Interviewer: The target is CynR, an HTH-type transcriptional regulator from Burkholderiaceae. Its sequence, possibly a single domain, is: MSSVNLGISERRLRYFYETVSLGSIRAAADRCEVEPSVVSRQIQQLEAELGCKLLERRGRNVVPTEAADLVLDHCRDRWASEETLFTRLGELKGLQRGELRVVTGEGFVEEISNAISFEFCGRYPKINVTLEQVSGHEVVRMIAQHEAHIGIAYCAPKDSSVRVLKTQRAPVRLVAWPDHPLVKRKAHVTLKDVLPYPVALMQEPFGLRKILRAAEFAEKIELKPTLTTNSLASLKNHVRARRALTFMSERAVAKEVGAHELVTVRIANPVLEAAQIQLVVRAEGVASSALIQLQKTLSDMPLFG

The starting design, a 75-residue minibinder, is: MSVAEEIRREKRKAAIRAAYRAYRRWRRRISGSESSSEEEIRRDQEEFASRLIAVVKQEPDPEELRRDIDEYLDS

Here is the predicted structure of the unmutated complex.
Amino acid sequence: MSSVNLGISERRLRYFYETVSLGSIRAAADRCEVEPSVVSRQIQQLEAELGCKLLERRGRNVVPTEAADLVLDHCRDRWASEETLFTRLGELKGLQRGELRVVTGEGFVEEISNAISFEFCGRYPKINVTLEQVSGHEVVRMIAQHEAHIGIAYCAPKDSSVRVLKTQRAPVRLVAWPDHPLVKRKAHVTLKDVLPYPVALMQEPFGLRKILRAAEFAEKIELKPTLTTNSLASLKNHVRARRALTFMSERAVAKEVGAHELVTVRIANPVLEAAQIQLVVRAEGVASSALIQLQKTLSDMPLFG
Amino acid sequence: MSVAEEIRREKRKAAIRAAYRAYRRWRRRISGSESSSEEEIRRDQEEFASRLIAVVKQEPDPEELRRDIDEYLDS
């Protein structure tokens, strides 16, 4: 007996999911082209069937309950499994089609894009590959919630829904302009030596900022940024303008170093030196042959080698 | 303080202790007090970094975290 026959209507689940996704019953009703009362009634019937409340009112909006999160997880798993089935059925017919979603933390987009373009897309020209930069926390969340298939993150948090395929050391370096005083002392530069200088930093949810925060605690200091951003390009521009120093991996700034615009300086700090990236996927489930090949393509990148 | 808060704080202290045990091993290896391979040095360094970063990811109160670390280092 299939679990899909537990008496739970697909229509009721869809209305519930849309309401949570859009934050209101009215928005879900507009999306689904029905009256708000239809959506409300279907959700109330779903709640009665399950014996628990799924939505709570917060002002003009609704928010999911803890029970609702279990139902949402079930929906995501079910619909992702169906997507995989259709992809694999297409593969049996010789159709290499579908969508693969790649998410990455900061600093690796160009290398991942190169691998996809030169090593994957030629073999799978009819697969739409989506590549998006997000915070490292979001990488794991999106994979766990079936919003992405594969990802790369600094210090990926542990999650039972996620499996690590590869781990690689990716030290965090100080980034400066070439004639900065600390460039001449790079062999003995500590994080304390950075304190007299303005710094530009990534925002708090990003893996680079978390790594740097831990390095600050290890040395009992606090860096106070003059620019905070979610853009590595903005950090690089600020350094190029000689306004501040910043921190990122050597690979994230390799192009600018090769062009002699910026330089990296090793910081004598065990946390920054030991920083790691991980290649992550869902822990369970059956993968299409295209996804397996993408996993191999990304695993074989020089980034991991 | 609630029981749940006390349990969280004790877990954080244990995590800090584990991180700083790895730090002390790393310090001994780089000081030359032990004969160590590059891999052993890197392993202890990585353990310290990952454990301390995991504590930071729990977003503890910064002053509490500093006190807990200082308390361990001073003991």
């Amino acid at each position: 007996m299939s679990s899909v026959n537990l008496g739970i209507s697909e229509r009721r689940l869809r209305y519930f999911y849309e309401t949570v996704s859009l934050g209101s019953i009215r928005a879900a009703a507009d999306r689904c082209e029905v009256e708000p009362s239809v959506v409300s009634r279907q959700i109330q019937q779903l709640e009665a069937e399950l014996g628990c409340k799924l939505l709570e009112r917060r002002g003009r909006n609704v928010v999911p309950t803890e029970a609702a999160d279990l139902v949402l997880d079930h929906c995501r798993d079910r619909w992702a499994s169906e997507e995989t089935l259709f992809t694999r059925l297409g593969e049996l017919k010789g159709l290499q089609r579908g969508e693969l979603r790649v998410v990455t933390g900061e600093g690796f987009v160009e290398e991942i894009s190169n691998a996809i373009s030169f090593e994957f897309c030629g073999r799978y020209p009819k697969i739409n590959v989506t590549l998006e930069q997000v915070s490292g926390h979001e990488v794991v969340r999106m994979i766990a919630q079936h919003e992405a298939h594969i990802g790369i993150a600094y210090c990926a948090p542990k999650d039972s829904s996620v499996r690590v395929l590869k781990t690689q050391r990716a030290p965090v370096r100080l980034v400066a302009w070439p004639d900065h005083p600390l460039v001449k002392r790079k062999a003995h530069v500590t994080l304390k030596d950075v304190l007299p200088y303005p710094v530009a930093l990534m925002q708090e949810p990003f893996g680079l900022r978390k790594i740097l925060r831990a390095a600050e605690f290890a040395e009992k200091i606090e860096l106070k940024p003059t620019l905070t951003t979610n853009s590595l390009a903005s950090l690089k521009n600020h350094v190029r303008a000689r306004r501040a120093l910043t921190f990122m991996s050597e690979r994230a700034v390799a192009k600018e170093v090769g062009a002699h615009e910026l330089v990296t300086v090793r910081i004598a700090n065990p946390v920054l030196e030991a920083a790691q990236i991980q290649l992550v996927v869902r822990a369970e489930g059956v993968a299409s042959s295209a996804l397996i090949q993408l996993q191999k393509t990304l695993s074989d990148m020089p980034l991991f080698g | 303080m609630s029981v749940a808060e006390e349990i969280r704080r004790e877990k954080r202290k244990a995590a800090i202790r584990a991180a700083y045990r790895a730090y002390r091993r790393w310090r001994r290896r780089i000081s030359g007090s032990e004969s160590s391979s590059e891999e052993e040095i890197r392993r202890d360094q990585e353990e310290f970094a990952s454990r301390l970063i995991a504590v930071v990811k729990q977003e503890p109160d910064p002053e509490e975290l500093r006190r807990d670390i200082d308390e361990y280092l001073d003991s």

What is the site like?

Designer: It is mostly helical, with a nonpolar surface formed by the target's Cys155, Ile211, Ala214, Phe217, Pro270 and Val271, alongside the charged Arg169, Lys210, Arg213 and Lys220. All structures and binding outcomes here are computed, not measured.

Interviewer: Each step builds on the best design so far. What happens with methionine in place of Val56?

Designer: Val56, on the binder's second helix, rests against the target's Arg213, Ala214 and Phe217. The replacement ranks far lower. No reliable pose emerges, and I infer that methionine is too long for a space that suits compact valine.

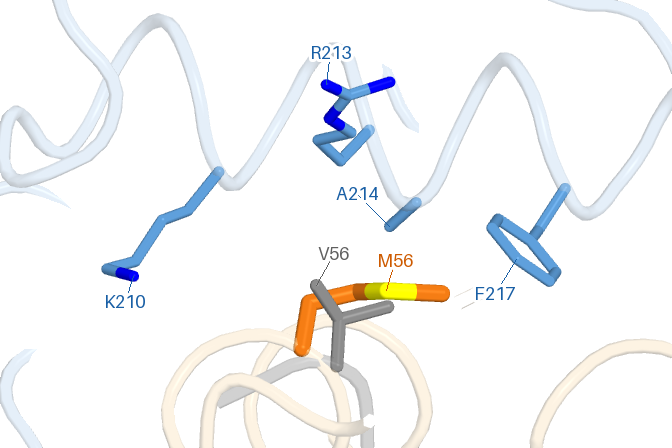
Methionine (orange) in place of Val56 (gray), with the target's Lys210, Arg213, Ala214 and Phe217 in blue. Throughout, dashed lines are the polar contacts of just the one model drawn; the text counts only contacts that most of the models share.

Interviewer: And arginine in place of Ala49?

Designer: Ala49, on the same helix, touches the target's Val271. Computed binding goes down sharply. The binder's placement becomes uncertain, probably because a long, charged side chain fits poorly at this small nonpolar contact.

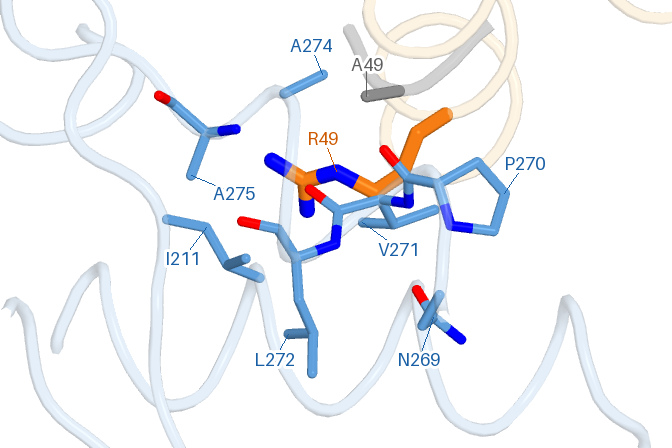
Arginine in place of Ala49, laid onto the earlier pose near the target's Pro270, Val271 and Ala274.

Interviewer: What about proline in place of Glu46?

Designer: Glu46, also on the second helix, forms a salt bridge with the target's Arg169 and touches Ala274. Proline is predicted to be strongly deleterious. There is no dependable complex to inspect, but proline removes the charge and tends to disrupt helices, and either could matter.

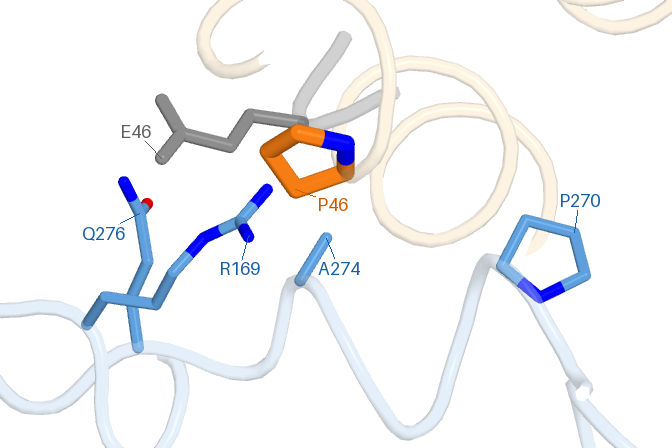
Proline in place of Glu46, laid onto the earlier pose near the target's Arg169, Ala274 and Gln276.

Interviewer: How does leucine in place of Ile53 fare?

Designer: Ile53 reaches from the second helix to the target's Cys155, Ile211 and Val271. Leucine ranks lower, with no trustworthy pose. The two are equal in size and both nonpolar, so the site may prefer isoleucine's branching close to the backbone.

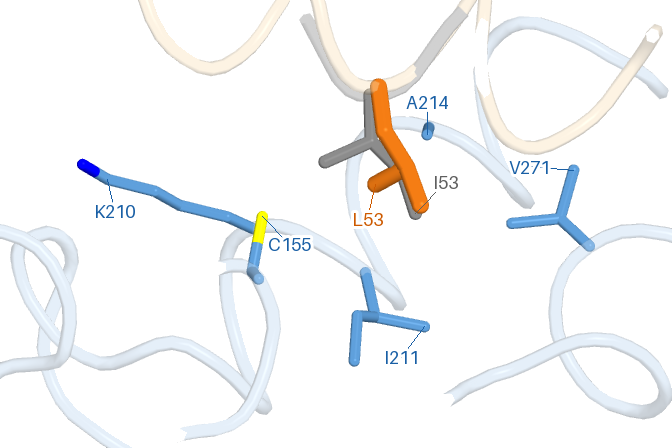
Leucine in place of Ile53, with the target's Cys155, Ile211 and Val271.

Interviewer: And tyrosine in place of Phe48?

Designer: This second-helix ring lies against the target's Ala218, Pro270 and Val271. Tyrosine is expected to reduce affinity greatly. Its contacts are uncertain, but the added hydroxyl may crowd this nonpolar patch or be buried without a hydrogen-bond partner.

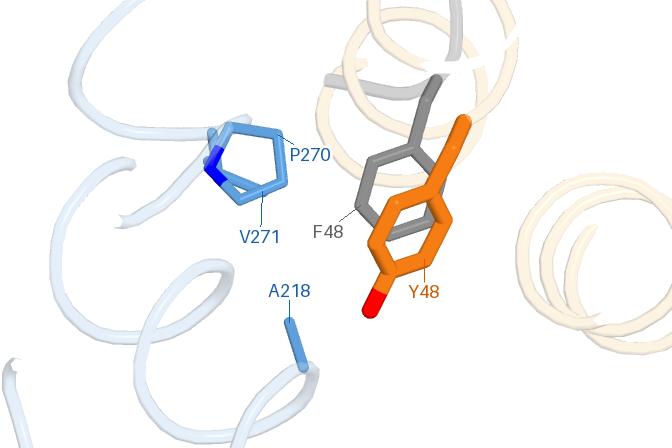
Tyrosine in place of Phe48, with the target's Ala218, Pro270 and Val271.

Interviewer: What does phenylalanine in place of Gln45 do?

Designer: Gln45, on the second helix, hydrogen-bonds to the target's Arg169 and touches Pro270 and Ala274. Computed binding goes down steeply, and the complex is poorly defined. A rigid ring presumably cannot reproduce glutamine's combination of fit and hydrogen bonding.

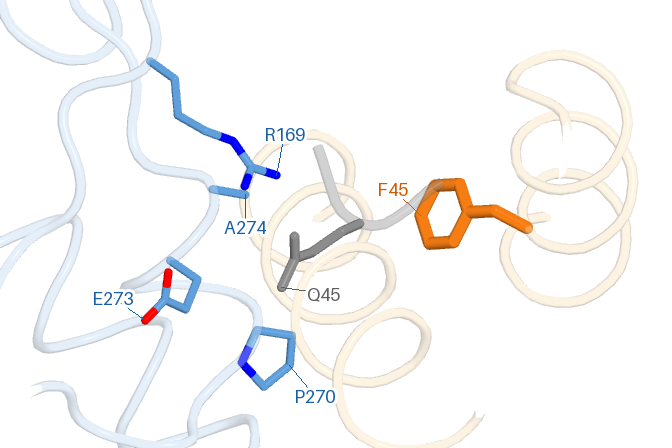
Phenylalanine in place of Gln45, laid onto the earlier pose near the target's Arg169, Pro270 and Ala274.

Interviewer: What about glutamine in place of Asp70?

Designer: Asp70, on the binder's third helix, makes a salt bridge with the target's Lys220. This step ranks far lower and yields no reliable pose. Glutamine is polar but uncharged, so losing the charge pair is a plausible cause.

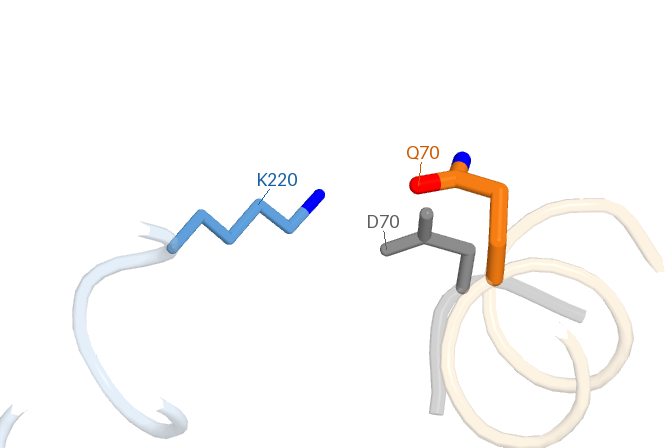
Glutamine in place of Asp70, laid onto the earlier pose near the target's Lys220.

Interviewer: And valine in place of Ala49?

Designer: That is again the alanine touching the target's Val271. Valine is predicted to be strongly deleterious, leaving the binder's position unresolved. Taken with arginine, this suggests that even modest nonpolar bulk is too much, though valine is also less comfortable in a helix.

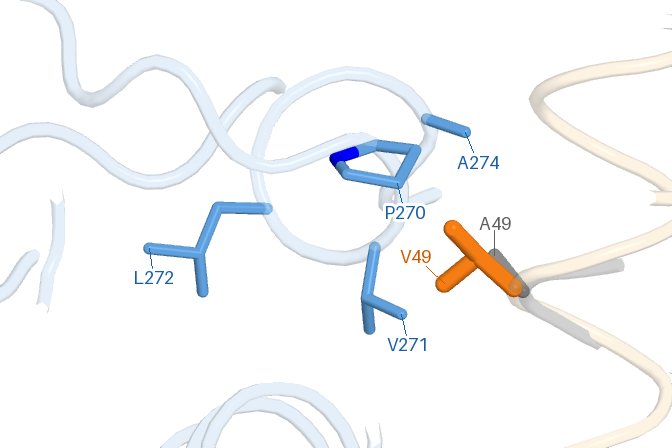
Valine in place of Ala49, laid onto the earlier pose near the target's Pro270, Val271 and Ala274.

Interviewer: How about glutamate in place of Gln45?

Designer: The glutamine hydrogen-bonds to the target's Arg169 while lying against Pro270 and Ala274. Glutamate ranks lower, without a dependable pose. An acid might seem a natural partner for arginine, but this result and the phenylalanine one suggest a preference for the neutral amide.

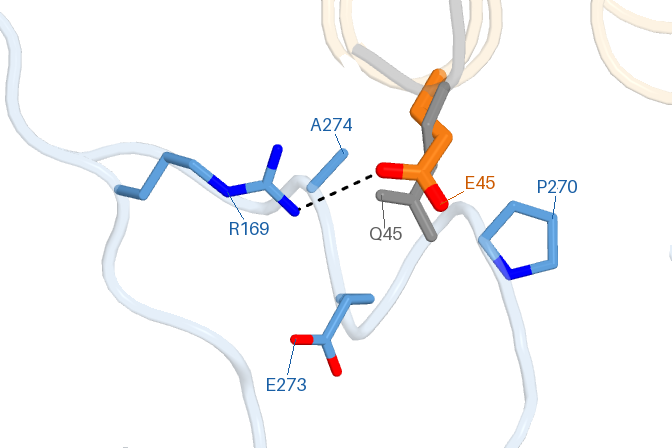
Glutamate in place of Gln45, with the target's Arg169, Pro270, Glu273 and Ala274.

Interviewer: What happens with aspartate in place of Glu59?

Designer: Glu59, in the loop between the binder's second and third helices, pairs with the target's Lys210. The replacement is predicted to be neutral. Aspartate keeps the salt bridge, so either acid seems to serve. The binder's Lys57 also gains contact with that lysine and a hydrogen bond to the target's Tyr154 backbone, but the start remains the best design so far.

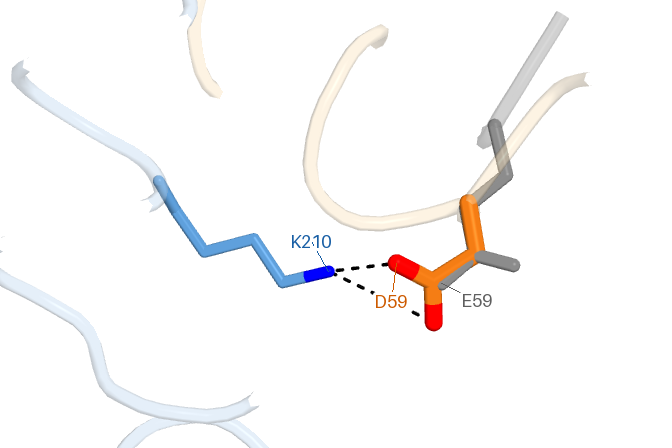
Aspartate in place of Glu59, with the target's Lys210.

Interviewer: And arginine in place of Glu46?

Designer: The glutamate pairs with the target's Arg169 and touches Ala274. A large reduction in affinity is expected. No convincing complex forms in the prediction, and two arginines would probably repel. Proline also removes the acid, so both results point to the salt bridge.

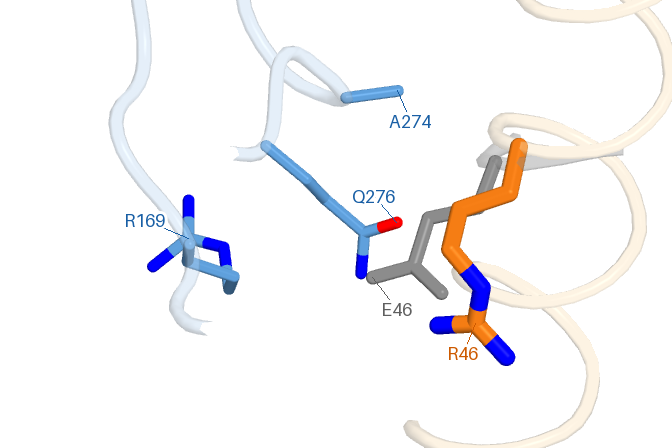
Arginine in place of Glu46, with the target's Arg169, Ala274 and Gln276.

Interviewer: What about arginine in place of Tyr20?

Designer: Tyr20, on the binder's first helix, only grazes the target's Phe217 and Ala218. Computed binding goes down, and the pose becomes uncertain. Such faint contacts don't explain the loss; perhaps the ring supports the binder's own fold.

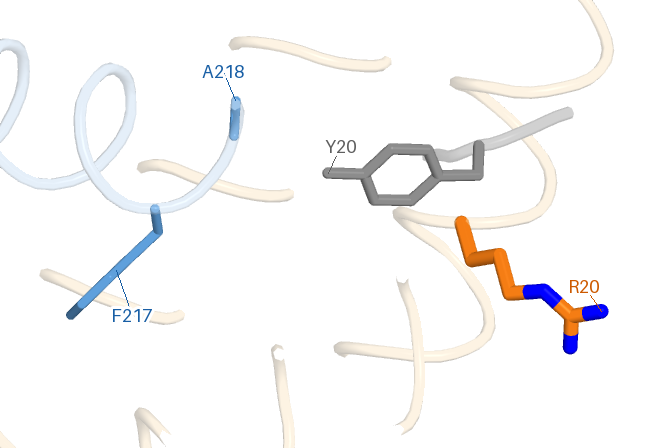
Arginine in place of Tyr20, with the target's Phe217 and Ala218.

Interviewer: How does glycine in place of Ala49 fare?

Designer: This removes the methyl group that touches the target's Val271. The design ranks far lower and cannot be placed reliably on the target. Glycine probably leaves a gap and loosens the helix. Since arginine and valine also rank far lower, alanine appears to be just the size for this spot.

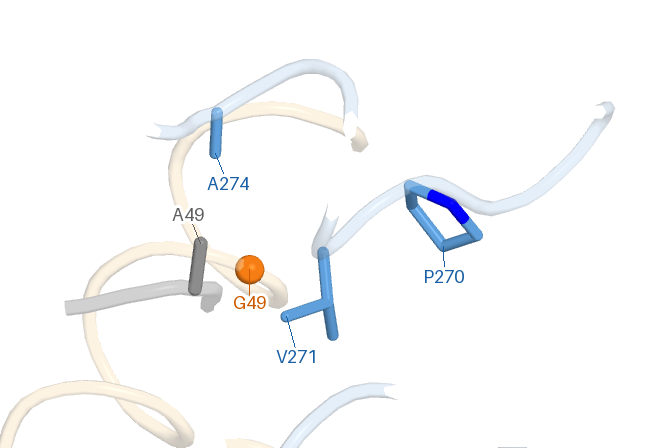
Glycine in place of Ala49, with the target's Pro270, Val271 and Ala274.

Interviewer: And glutamine in place of Pro62?

Designer: Pro62, early in the third helix, just brushes the target's Phe217. This design ranks far higher and becomes the best design so far. Glutamine itself only skims the target's Arg213 and Phe217, which doesn't account for the gain.

Elsewhere, the binder's Ala49 now reaches the target's Ala274, and its Lys57 meets the target's Lys210 and hydrogen-bonds to the Tyr154 backbone, while its Glu59 loses the salt bridge. Removing proline may let the helices settle differently. The same Lys57 contacts appear in the neutral aspartate step, so they are unlikely to be the whole explanation.

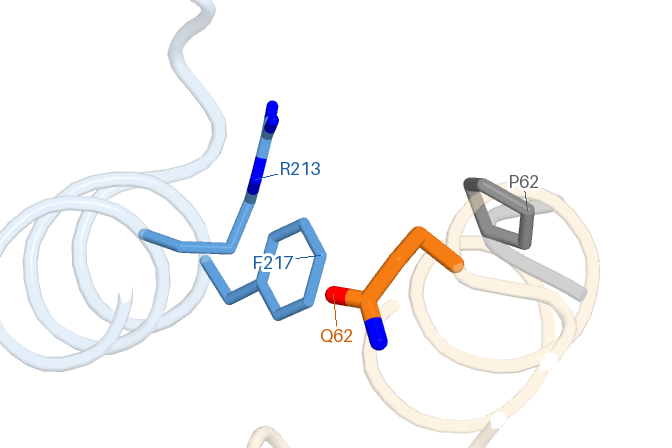
Glutamine in place of Pro62, with the target's Arg213 and Phe217.

Interviewer: With Gln62 kept, what does tyrosine in place of Lys57 do?

Designer: Lys57, late in the binder's second helix, hydrogen-bonds to the target's backbone at Tyr154 and Cys155 and lies against Lys210. Tyrosine is expected to enhance affinity, and it is carried forward. It keeps the Tyr154 hydrogen bond and the Lys210 contact, gives up the bond to Cys155, and newly rests against the target's His137 and Pro157. The broad ring probably covers more surface, and removing a positive charge beside the target's lysine may also help.

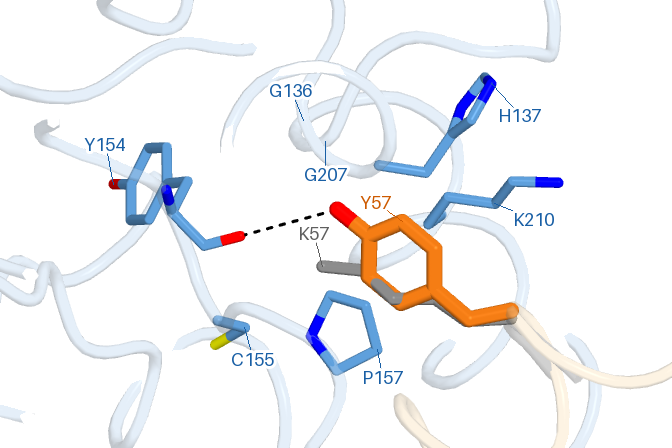
Tyrosine in place of Lys57, with the target's His137, Tyr154, Cys155, Pro157 and Lys210.

Interviewer: With Gln62 and Tyr57 both kept, what about methionine in place of Arg66?

Designer: Arg66, on the binder's third helix, touches the target's Phe217 and Glu222 and hydrogen-bonds to the Ile221 backbone, while sitting near the like-charged Arg213. Computed binding goes down, so the arginine stays. Methionine keeps only the Phe217 contact. Elsewhere, the binder's Leu52 picks up the target's Ala218, and the binder's Glu63 is no longer close to the target's like-charged Glu222. The lost hydrogen bond and Glu222 contact seem to outweigh any relief from repulsion.

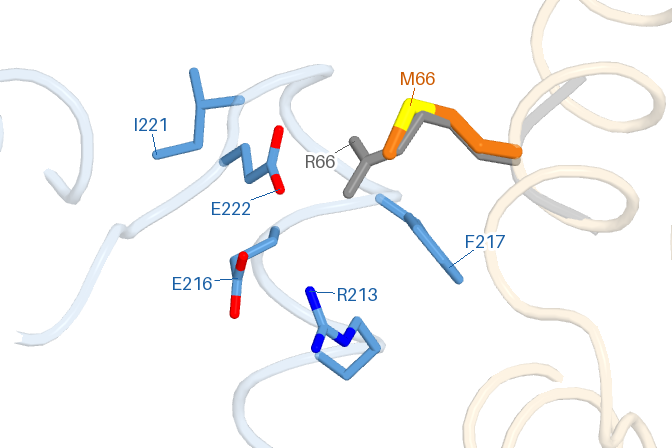
Methionine in place of Arg66, with the target's Arg213, Phe217, Ile221 and Glu222.

Interviewer: Which design is best overall?

Designer: The one with glutamine in place of Pro62 and tyrosine in place of Lys57. It ranks far higher than the start, and its interface is predicted with confidence. Its sequence is: MSVAEEIRREKRKAAIRAAYRAYRRWRRRISGSESSSEEEIRRDQEEFASRLIAVVYQEPDQEELRRDIDEYLDS

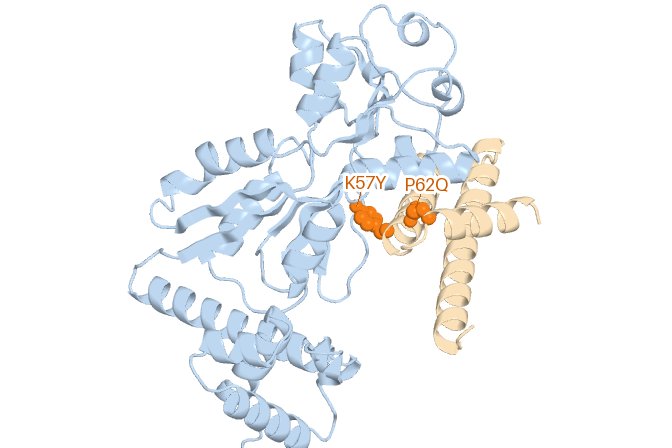
The whole final complex, with the target pale blue, the binder pale orange, and its Tyr57 and Gln62 side chains as orange spheres.

Interviewer: So what does this target want from a binder?

Designer: The predictions favor a closely fitted nonpolar face on the binder's second helix. That means phenylalanine at 48 against the target's Pro270 and Val271, alanine at 49 beside Val271, isoleucine at 53 against Cys155 and Ile211, and compact valine at 56 by Ala214 and Phe217. At one end of that face, they favor a neutral amide at 45 and an acid at 46, both engaging the target's Arg169. At the other, they favor tyrosine at 57, which offers a ring to the target's His137 and Pro157 and a hydrogen bond to the Tyr154 backbone.

On the third helix, they favor glutamine over proline at 62, a hydrogen-bonding arginine at 66, and an acid near the target's Lys220. The binder's Asp70 supplies that salt bridge at the start, and its Asp74 does so in the final design.

The predictions argue against resizing position 49, reshaping 53, lengthening 56 or adding a hydroxyl at 48. They also disfavor a ring or an acid at 45, losing the acid at 46 or 70, and arginine at 20. On the central face, even conservative replacements are expected to reduce affinity.